# Fitting a nanobody to a clostridial S4 domain protein

A glutamate sits on a strand amid helices and loops, offering its carboxylate to hydrogen bond donors. It belongs to our target, an RNA-binding S4 domain-containing protein from Clostridia, and our binder is a 126-residue nanobody. All structures and outcomes here are computed, not measured.

Target: MKENETLKRRVLDLANRCYQQNIYTFSGFLNAAEVSDVYSMERELDFIPWKLFGGTEGCERQMLRFGSEETLGYEEEFPISCVVIRPSAPKFAEDLSHRDFLGALMNLGIERDVLGDIIVRDSVGYVFCEDAMAAYLADNITQVRHTVMTTEVTKECPGQAAPQFLEEEFVVSSNRCDAIIAKAYKLSRTRSTELFHAGKIFVNGRQYDRNSGILKSGDIVSVRGFGKFVFRGFLQETKKGRIRVGIARYV

Starting nanobody: EVQLVESGGGLVQPGGSLRLSCAASGRTDDIRNMAWFRQAPGQEREFVAGIQRSGVYTLYADSVRGRFTNSRDNSKNTLYLQMNSLRAEDTAVYYCAATFFSTFSGLPRPLSLDYWGQGTLVTVSS

Predicted starting complex, target first:
């Protein structure tokens, strides 16, 4: 509650600095809850161009930029690099998870807000980070768990680093989020409702207990123990009054 | 509101050392990154060193790398600059600066800083 008001003040300070000084301004990486808070300020930010970006399309953690070439007369890119962390000997590499890579990175004692998303594919870590941190990370990450690593810094996002989605459509009898979750994970409505009560449902990084709530397009829904998806929207109403919805499941 | 107060400046001979301090007060829990800048007479304000909240990593201007050491003590809300092997061209007013929301990568840009101290004079002269 108080941190939400602090974030809103900081966002407006950056926006006003861009406006008053005619410069691009940037935040550090924001988590999903903070990104959602920025979108809730859309009308308050109407006076200035802004963009959220995490290094590649679909990133959950994103930087906020104020400014545009049209308003400022020059272009300034987001200060984001990707550090690619690969096993030195792939045949002998452990099966490494997101938690393994995050643990190694945080063991360096750095702040989380200089790091964006960490994408793990076949024990290769793709770490989005602030430009100023990239060389430090590359030089100091030599091992993850027991696996010896080599590193590379790049500004171009490798195709493997992008979040992957499975687009799905299905029909629900209700626009309630518990009905959507039930269908998405092949649960009974009762089982779905129990997940809300158990505190297992998160929307945009915040615990969500309104099982009768209505999702908005772009909401990121996390169901602890099952998975995560982006809600695409209510697509159409069928002849029988049922509702076709779309989701993008993280794979 | 954050206030920054620098101290430790003075007159020193070439090759000498000084240690600058910057005491932060007010809403110091909001401070993320801190930096040192300097300004010689007739010159633009120049980035010297920047440091993350954690204190783990410091950015240095090329002109001071290897001679200056930046550090911070969050329990005392104090930023330090140890200046060794001082040269005449290091003569300047040294400013402490802080930001609480802007990128770490933006620290070398004076307009990215939220708070500034009043400065402390360092004179390197024989």
């Amino acid at each position: 509650m108080k941190e939400n008001e602090t974030l809103k003040r900081r966002v407006l300070d950056l926006a006003n600095r861009c406006y008053q000084q005619n410069i691009y301004t940037f935040s550090g990486f924001l988590n999903a809850a903070e990104v959602s808070d920025v979108y809730s300020m859309e009308r308050e930010l109407d006076f200035i161009p802004w963009k959220l970006f995490g290094g590649t399309e679909g990133c959950e953690r994103q930087m906020l930029r104020f400014g545009s070439e049209e308003t400022l007369g020059y272009e300034e890119e987001f200060p984001i690099s990707c550090v690619v962390i690969r096993p030195s000997a792939p045949k002998f590499a452990e099966d490494l998870s997101h938690r393994d890579f995050l643990g190694a990175l945080m063991n360096l004692g750095i702040e989380r807000d200089v790091l964006g998303d960490i994408i793990v594919r076949d024990s290769v870590g793709y770490v989005f980070c602030e430009d100023a941190m990239a060389a430090y990370l590359a030089d100091n990450i030599t091992q993850v768990r027991h696996t010896v690593m080599t590193t590379e810094v790049t500004k171009e996002c490798p195709g493997q680093a992008a979040p992957q989605f499975l687009e799905e459509e299905f029909v629900v009898s209700s626009n309630r989020c518990d009905a959507i979750i039930a269908k998405a994970y092949k649960l009974s409505r009762t089982r779905s409702t129990e997940l809300f009560h158990a505190g297992k449902i998160f929307v945009n990084g915040r615990q969500y207990d309104r099982n009768s709530g209505i999702l908005k397009s772009g909401d990121i829904v996390s169901v602890r123990g099952f998975g995560k998806f982006v809600f695409r929207g209510f697509l159409q109403e069928t002849k029988k009054g049922r509702i076709r919805v779309g989701i993008a499941r993280y794979v | 509101e954050v206030q920054l107060v620098e101290s430790g400046g003075g007159l020193v001979q070439p090759g000498g050392s000084l240690r600058l301090s910057c005491a932060a007060s007010g809403r110091t829990d909001d401070i993320r990154n801190m930096a040192w800048f300097r300004q010689a007479p007739g010159q633009e304000r120049e980035f010297v060193a920047g440091i993350q909240r954690s204190g783990v990593y410091t950015l240095y201007a090329d002109s001071v790398r290897g001679r200056f050491t930046n550090s911070r003590d969050n329990s005392k809300n104090t930023l330090y600059l140890q200046m060794n092997s001082l040269r005449a061209e290091d003569t300047a007013v040294y400013y402490c600066a802080a930001t609480f929301f802007s990128t770490f990568s933006g620290l070398p840009r004076p307009l990215s800083l939220d708070y500034w101290g009043q400065g402390t004079l360092v004179t390197v002269s024989s």

Numbering is sequential along each chain, not by an antibody scheme. The nanobody's CDR3 loop meets that glutamate, Glu130, while CDR2 lies against the target's Met133 and Tyr136, and CDR1 approaches its Arg10. Each variant is built on and compared with the working design, the best so far.

## Serine 105 to arginine, leucine 113 to isoleucine

Is this pair likely to hurt the interaction? Yes, the predicted loss is large. Binder Ser105 hydrogen bonds to target Glu130 and the Ala132 backbone, whereas binder Leu113 only grazes target Arg17. The variant has no reliable placement. Arginine may be too bulky for the serine's niche, though either substitution could contribute.

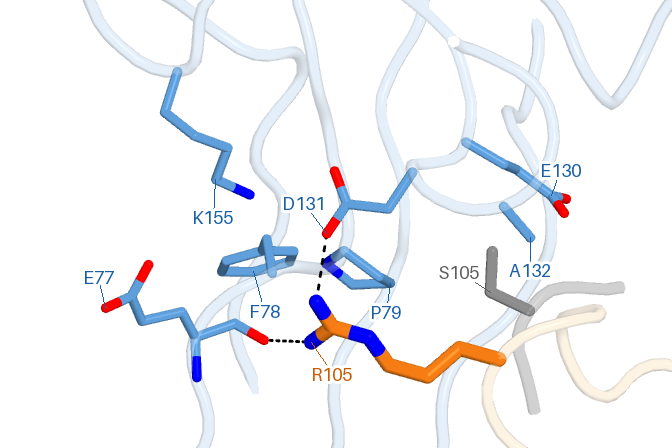
Serine 105 to arginine near target Pro79, Glu130 and Ala132, with the old side chain gray, the new orange and target residues blue. In every panel, a dashed line is a polar contact in that particular model; a bond that most other predictions lack is treated as absent in the text.

## Phenylalanine 104 to valine, serine 112 to glutamate

What's the verdict on these substitutions? Unfavorable: weaker predicted binding. Binder Phe104 rests on target Ala132 and Met133, its backbone bonding to Glu130. Valine trades all that for contact with target Phe26. Position 112 keeps its backbone bond to target Arg17, making valine the likelier culprit.

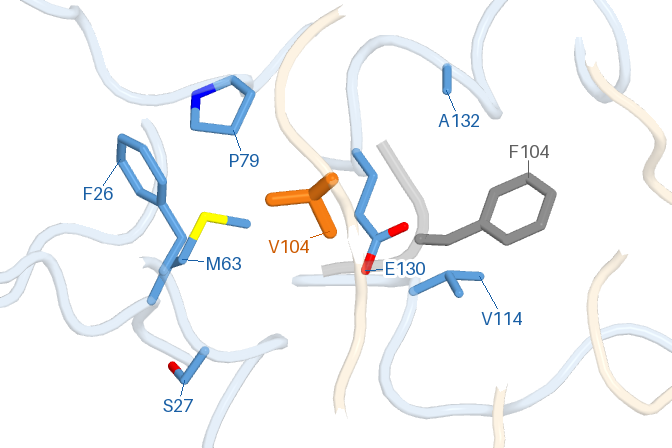
Phenylalanine 104 to valine near target Phe26, Glu130 and Ala132.

## Arginine 27 to lysine, phenylalanine 101 to tyrosine

Does this variant weaken or strengthen the modelled association? It weakens it. Binder Lys27 no longer sits near target Arg9, a like charge. Binder Tyr101 keeps target Arg10, Leu14 and Ser27 but loses Leu7, Val11, Leu30 and a backbone bond to Gly28. Its hydroxyl may suit this greasy patch poorly.

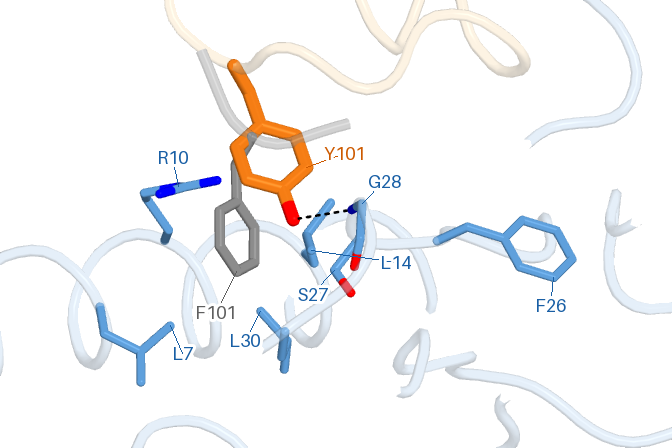
Phenylalanine 101 to tyrosine near target Leu7, Arg10 and Leu14.

## Leucine 59 to aspartate, phenylalanine 101 to threonine

Should we expect to keep, gain or lose binding? Lose it, by a wide margin. Binder Leu59 touches target Ala132, and binder Phe101 covers the leucine-rich patch. Their replacements yield no dependable complex, plausibly because both remove hydrophobic surface.

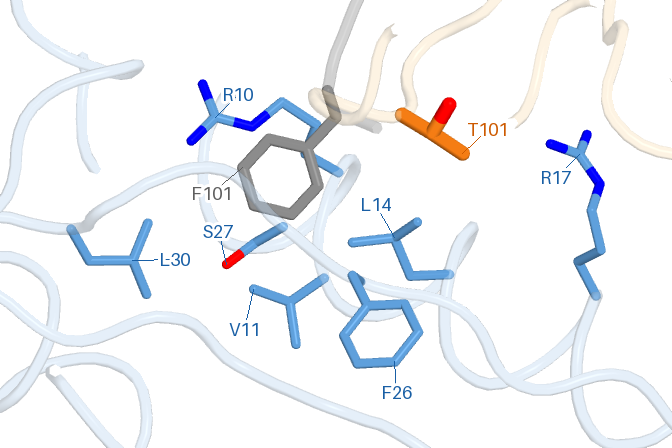
Phenylalanine 101 to threonine near target Val11, Leu14 and Leu30.

## Aspartate 30 to arginine, tyrosine 57 to histidine

Is binding likely to suffer here? Yes, severely. Binder Asp30 forms a salt bridge with target Arg10, and binder Tyr57 leans on target Met133 and Tyr136. The variant's position is uncertain, but charge reversal and a smaller ring could each be costly.

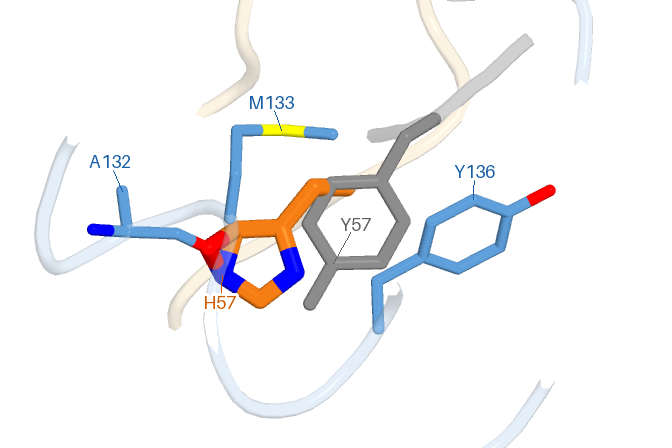
Tyrosine 57 to histidine near target Ala132, Met133 and Tyr136.

## Aspartate 30 to glutamate, phenylalanine 101 to tryptophan

How does binding fare with this pair? No real change is predicted. The binder's longer Glu30 bridges to target Arg9 as well as Arg10. Binder Trp101 retains target Arg10, Leu14 and Ser27 but sheds phenylalanine's other contacts. Gains and losses may cancel, and the starting sequence remains the working design.

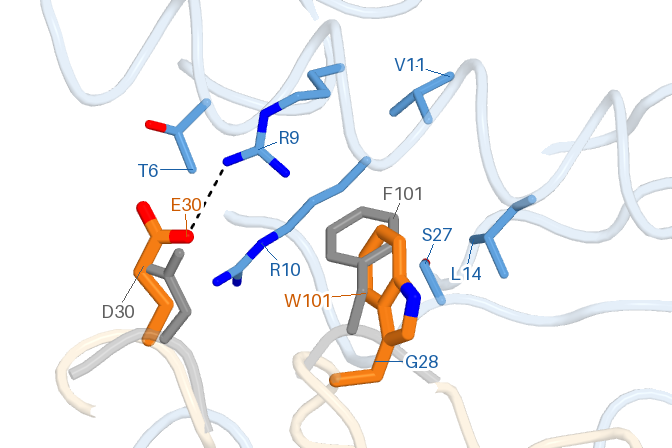
Aspartate 30 to glutamate and phenylalanine 101 to tryptophan near target Arg9, Arg10 and Leu14.

## Arginine 53 to tyrosine, serine 105 to leucine

Do these substitutions tighten or loosen the predicted association? They loosen it greatly, leaving no trustworthy arrangement. Binder Arg53 ordinarily lies against target Glu111. Tyrosine removes the positive charge there, while leucine lacks the hydroxyl that binder Ser105 offers target Glu130. Either could matter.

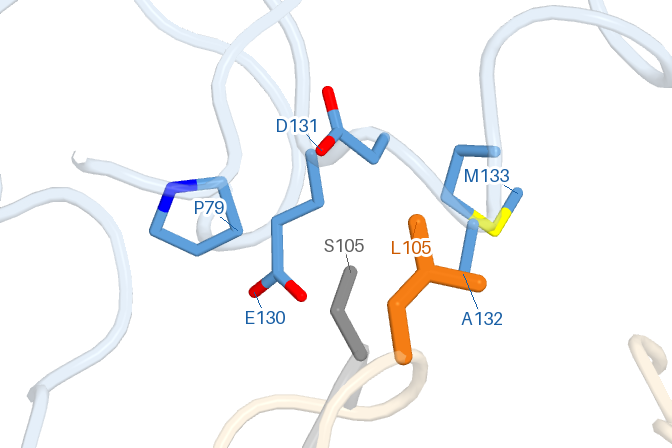
Serine 105 to leucine, overlaid on the earlier pose, near target Pro79, Glu130 and Ala132.

## Leucine 111 to isoleucine

Is leucine 111 to isoleucine expected to keep, gain or lose binding? It likely loses binding. Both side chains touch target Gln21 and Ile23, so local contacts don't explain the result. Farther away, binder Ser54 loses hydrogen bonds to target Gly109 and Glu111, though other contacts form.

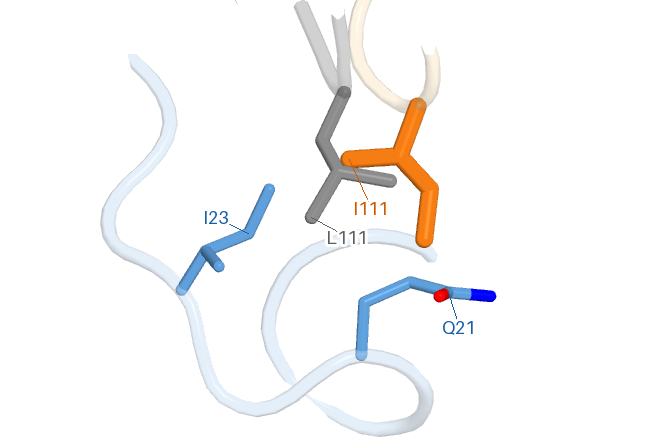
Leucine 111 to isoleucine beside target Gln21 and Ile23.

## Phenylalanine 101 to tryptophan, leucine 111 to asparagine

Is this combination likely to hurt the interaction? No, it should help, and both substitutions enter the working design. Binder Trp101 covers target Leu7, Arg10, Leu14 and Ser27, giving up Val11, Leu30 and the Gly28 bond. Binder Asn111 keeps target Ile23, drops Gln21 and adds a backbone hydrogen bond to Arg17. Tryptophan's earlier pairing only tied, suggesting that asparagine or the combination matters, but neither is tested alone.

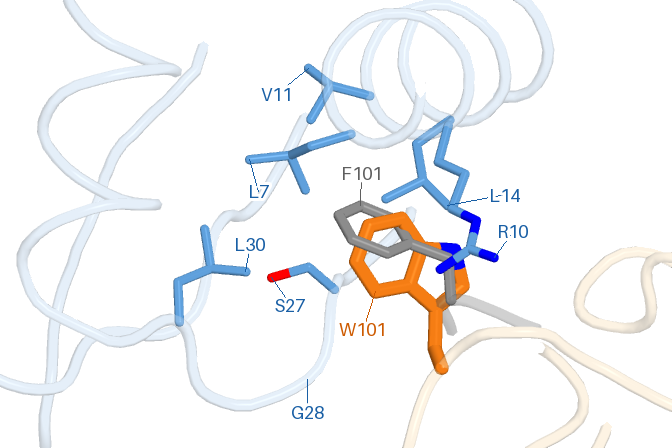
Phenylalanine 101 to tryptophan near target Leu7, Arg10, Leu14 and Ser27.

## Threonine 103 to serine, glycine 106 to arginine

What's the binding verdict here? Favorable: stronger predicted binding, and both carry forward. Binder Ser103 preserves threonine's hydrogen bond to target Glu130 but leaves Gly28. Where glycine had no lasting contact, binder Arg106 lies on target Phe26 and Pro79, forms a salt bridge with Glu76 and bonds to the Glu77 backbone. A long side chain with a positive tip plausibly suits this partly hydrophobic, partly acidic surface, although serine may contribute.

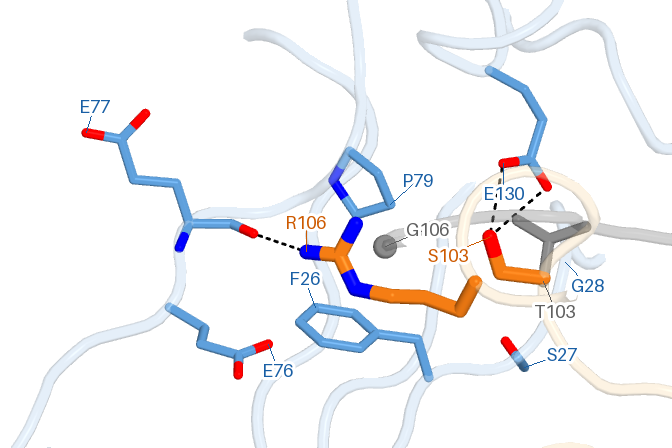
Threonine 103 to serine and glycine 106 to arginine near target Phe26, Glu76 and Glu130.

## Arginine 32 to lysine, phenylalanine 100 to arginine

Does this pair weaken or strengthen the computed association? It weakens it sharply. Binder Lys32 preserves the salt bridge to target Asp113. Binder Arg100 gains one with target Asp13, but inherits phenylalanine's place against Arg10 and approaches Arg17. Binder Asp30 also loses its bridge to target Arg10. Repulsion may outweigh the new attraction.

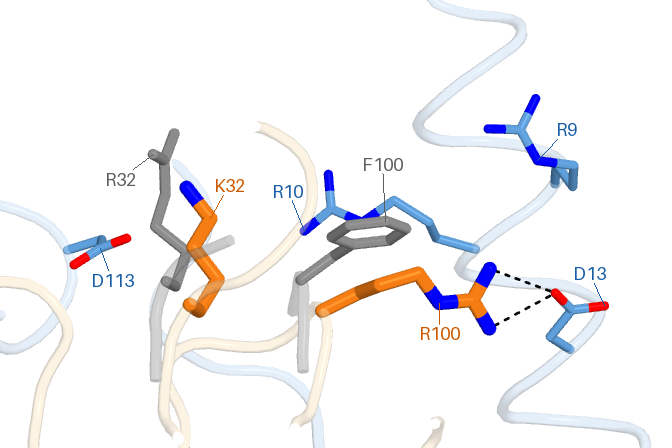
Arginine 32 to lysine and phenylalanine 100 to arginine near target Arg10, Asp13 and Asp113.

## Serine 102 to asparagine

Should serine 102 to asparagine keep, gain or lose binding? A gain is predicted, and it joins the working design. Serine only brushes the target. Asparagine settles against target Gly28 and hydrogen bonds to the backbones of Phe29 and Asp113. Its longer reach and amide group seem to link separate stretches of target, outweighing binder Arg106's lost contacts with target Glu77 and Pro79.

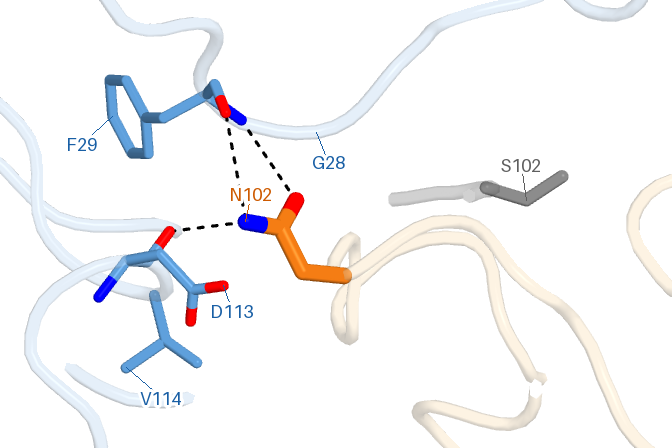
Serine 102 to asparagine near target Gly28, Phe29 and Asp113, with the old binder overlaid on the new pose.

## Asparagine 33 to aspartate, glutamine 52 to leucine

Are these substitutions likely to harm binding? Yes, badly, and no convincing complex emerges. Binder Asn33 has no stable target partner, while binder Gln52 touches target Met133. Leucine would seem a reasonable neighbor for methionine, so the contacts leave this loss unexplained.

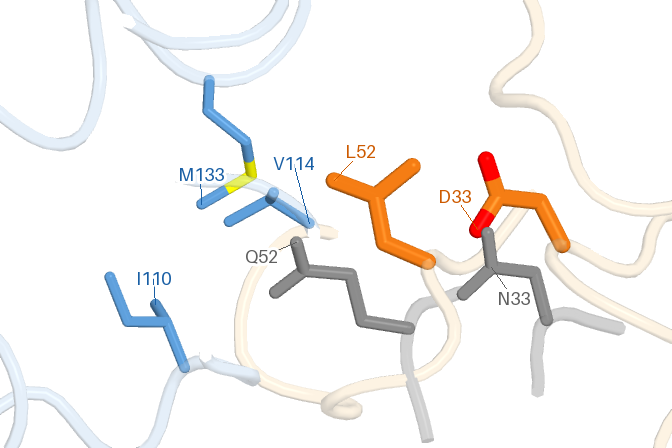
Asparagine 33 to aspartate and glutamine 52 to leucine near target Ile110, Val114 and Met133.

## Phenylalanine 100 to leucine, serine 105 to valine

What's the verdict on this variant? Much weaker predicted binding, without a reliable placement. Leucine removes the binder's ring beside target Arg10. Valine puts a branched, nonpolar group where binder Ser105 nestles against target Pro79 and Glu130 and bonds to the Ala132 backbone. Both are plausible causes.

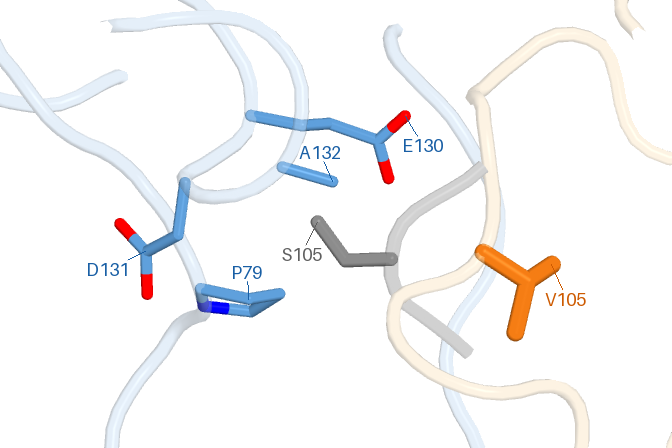
Serine 105 to valine, overlaid on the earlier pose, near target Pro79, Glu130 and Ala132.

## Phenylalanine 100 to asparagine, phenylalanine 104 to leucine

Does replacing both rings weaken or strengthen the modelled association? It weakens it greatly. Binder Asn100 swaps packing on target Arg10 for a backbone hydrogen bond, and binder Asp30 shifts from target Arg10 to Arg9. Binder Leu104 keeps its backbone bond to target Glu130 and adds contact with Met133, so suspicion falls more on position 100.

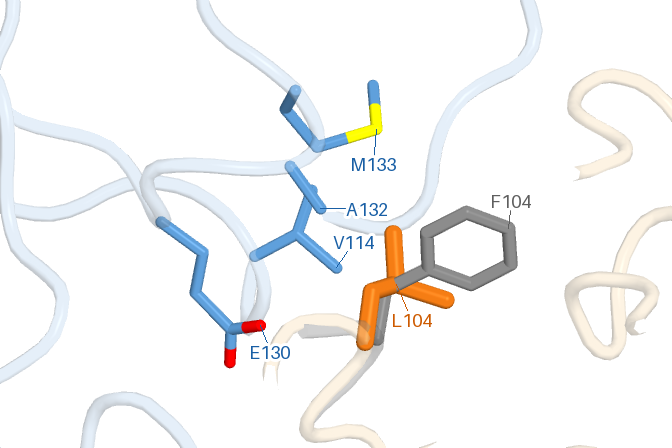
Phenylalanine 104 to leucine near target Glu130 and Met133.

## Arginine 106 to tyrosine, arginine 109 to aspartate

Is this variant expected to keep, gain or lose binding? It likely keeps it, and the working design stands. Both binder arginines give up salt bridges to target Glu76. Binder Asp109 finds no lasting partner, but Tyr106 lies against target Phe26 and Pro79 and hydrogen bonds to Glu76, perhaps compensating.

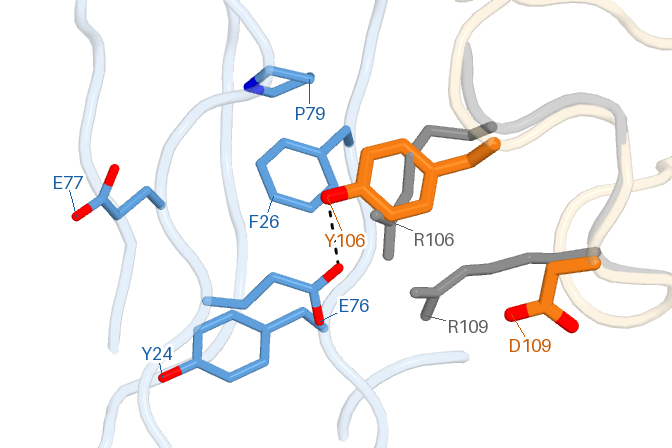
Arginine 106 to tyrosine and arginine 109 to aspartate near target Phe26, Glu76 and Pro79.

## What this target wants

The best design carries Trp101, Asn102, Ser103, Arg106 and Asn111. It is predicted to bind far better than the start, with a confidently modelled interface.

Final nanobody: EVQLVESGGGLVQPGGSLRLSCAASGRTDDIRNMAWFRQAPGQEREFVAGIQRSGVYTLYADSVRGRFTNSRDNSKNTLYLQMNSLRAEDTAVYYCAATFWNSFSRLPRPNSLDYWGQGTLVTVSS

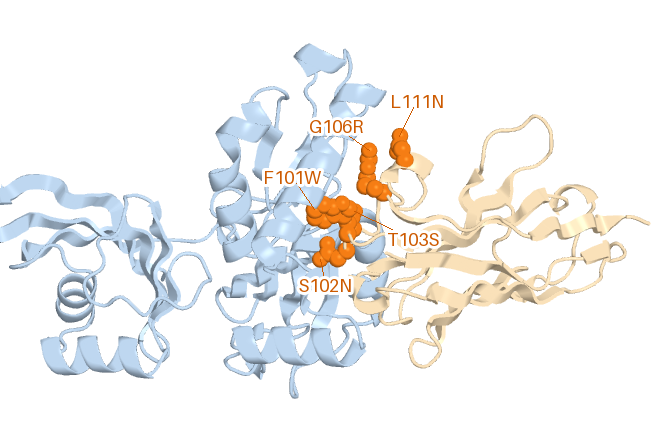
The final complex, with the target pale blue, the binder pale orange and substituted side chains as orange spheres.

The predictions favor an interface carried by CDR3. They prefer tryptophan or phenylalanine at binder position 101, against target Leu7 and Leu14, and asparagine at 102 to reach the target backbone, the only gain isolated to one substitution. Binder Ser103, Phe104 and Ser105 supply hydrogen bonds around target Glu130. Position 106 suits a large side chain with a polar tip, arginine or tyrosine, spanning target Phe26 and Glu76. Binder Asp30 and Phe100 attend to target Arg10, and binder Asn111 and Asp114 to target Arg17.

The predictions disfavor enlarging binder Ser105, removing the rings at 100 or 104, placing tyrosine or threonine at 101 or isoleucine at 111, and adding positive charge beside target Arg10. Apart from the isoleucine, these warnings come from paired substitutions, so the blame on any one position remains an inference.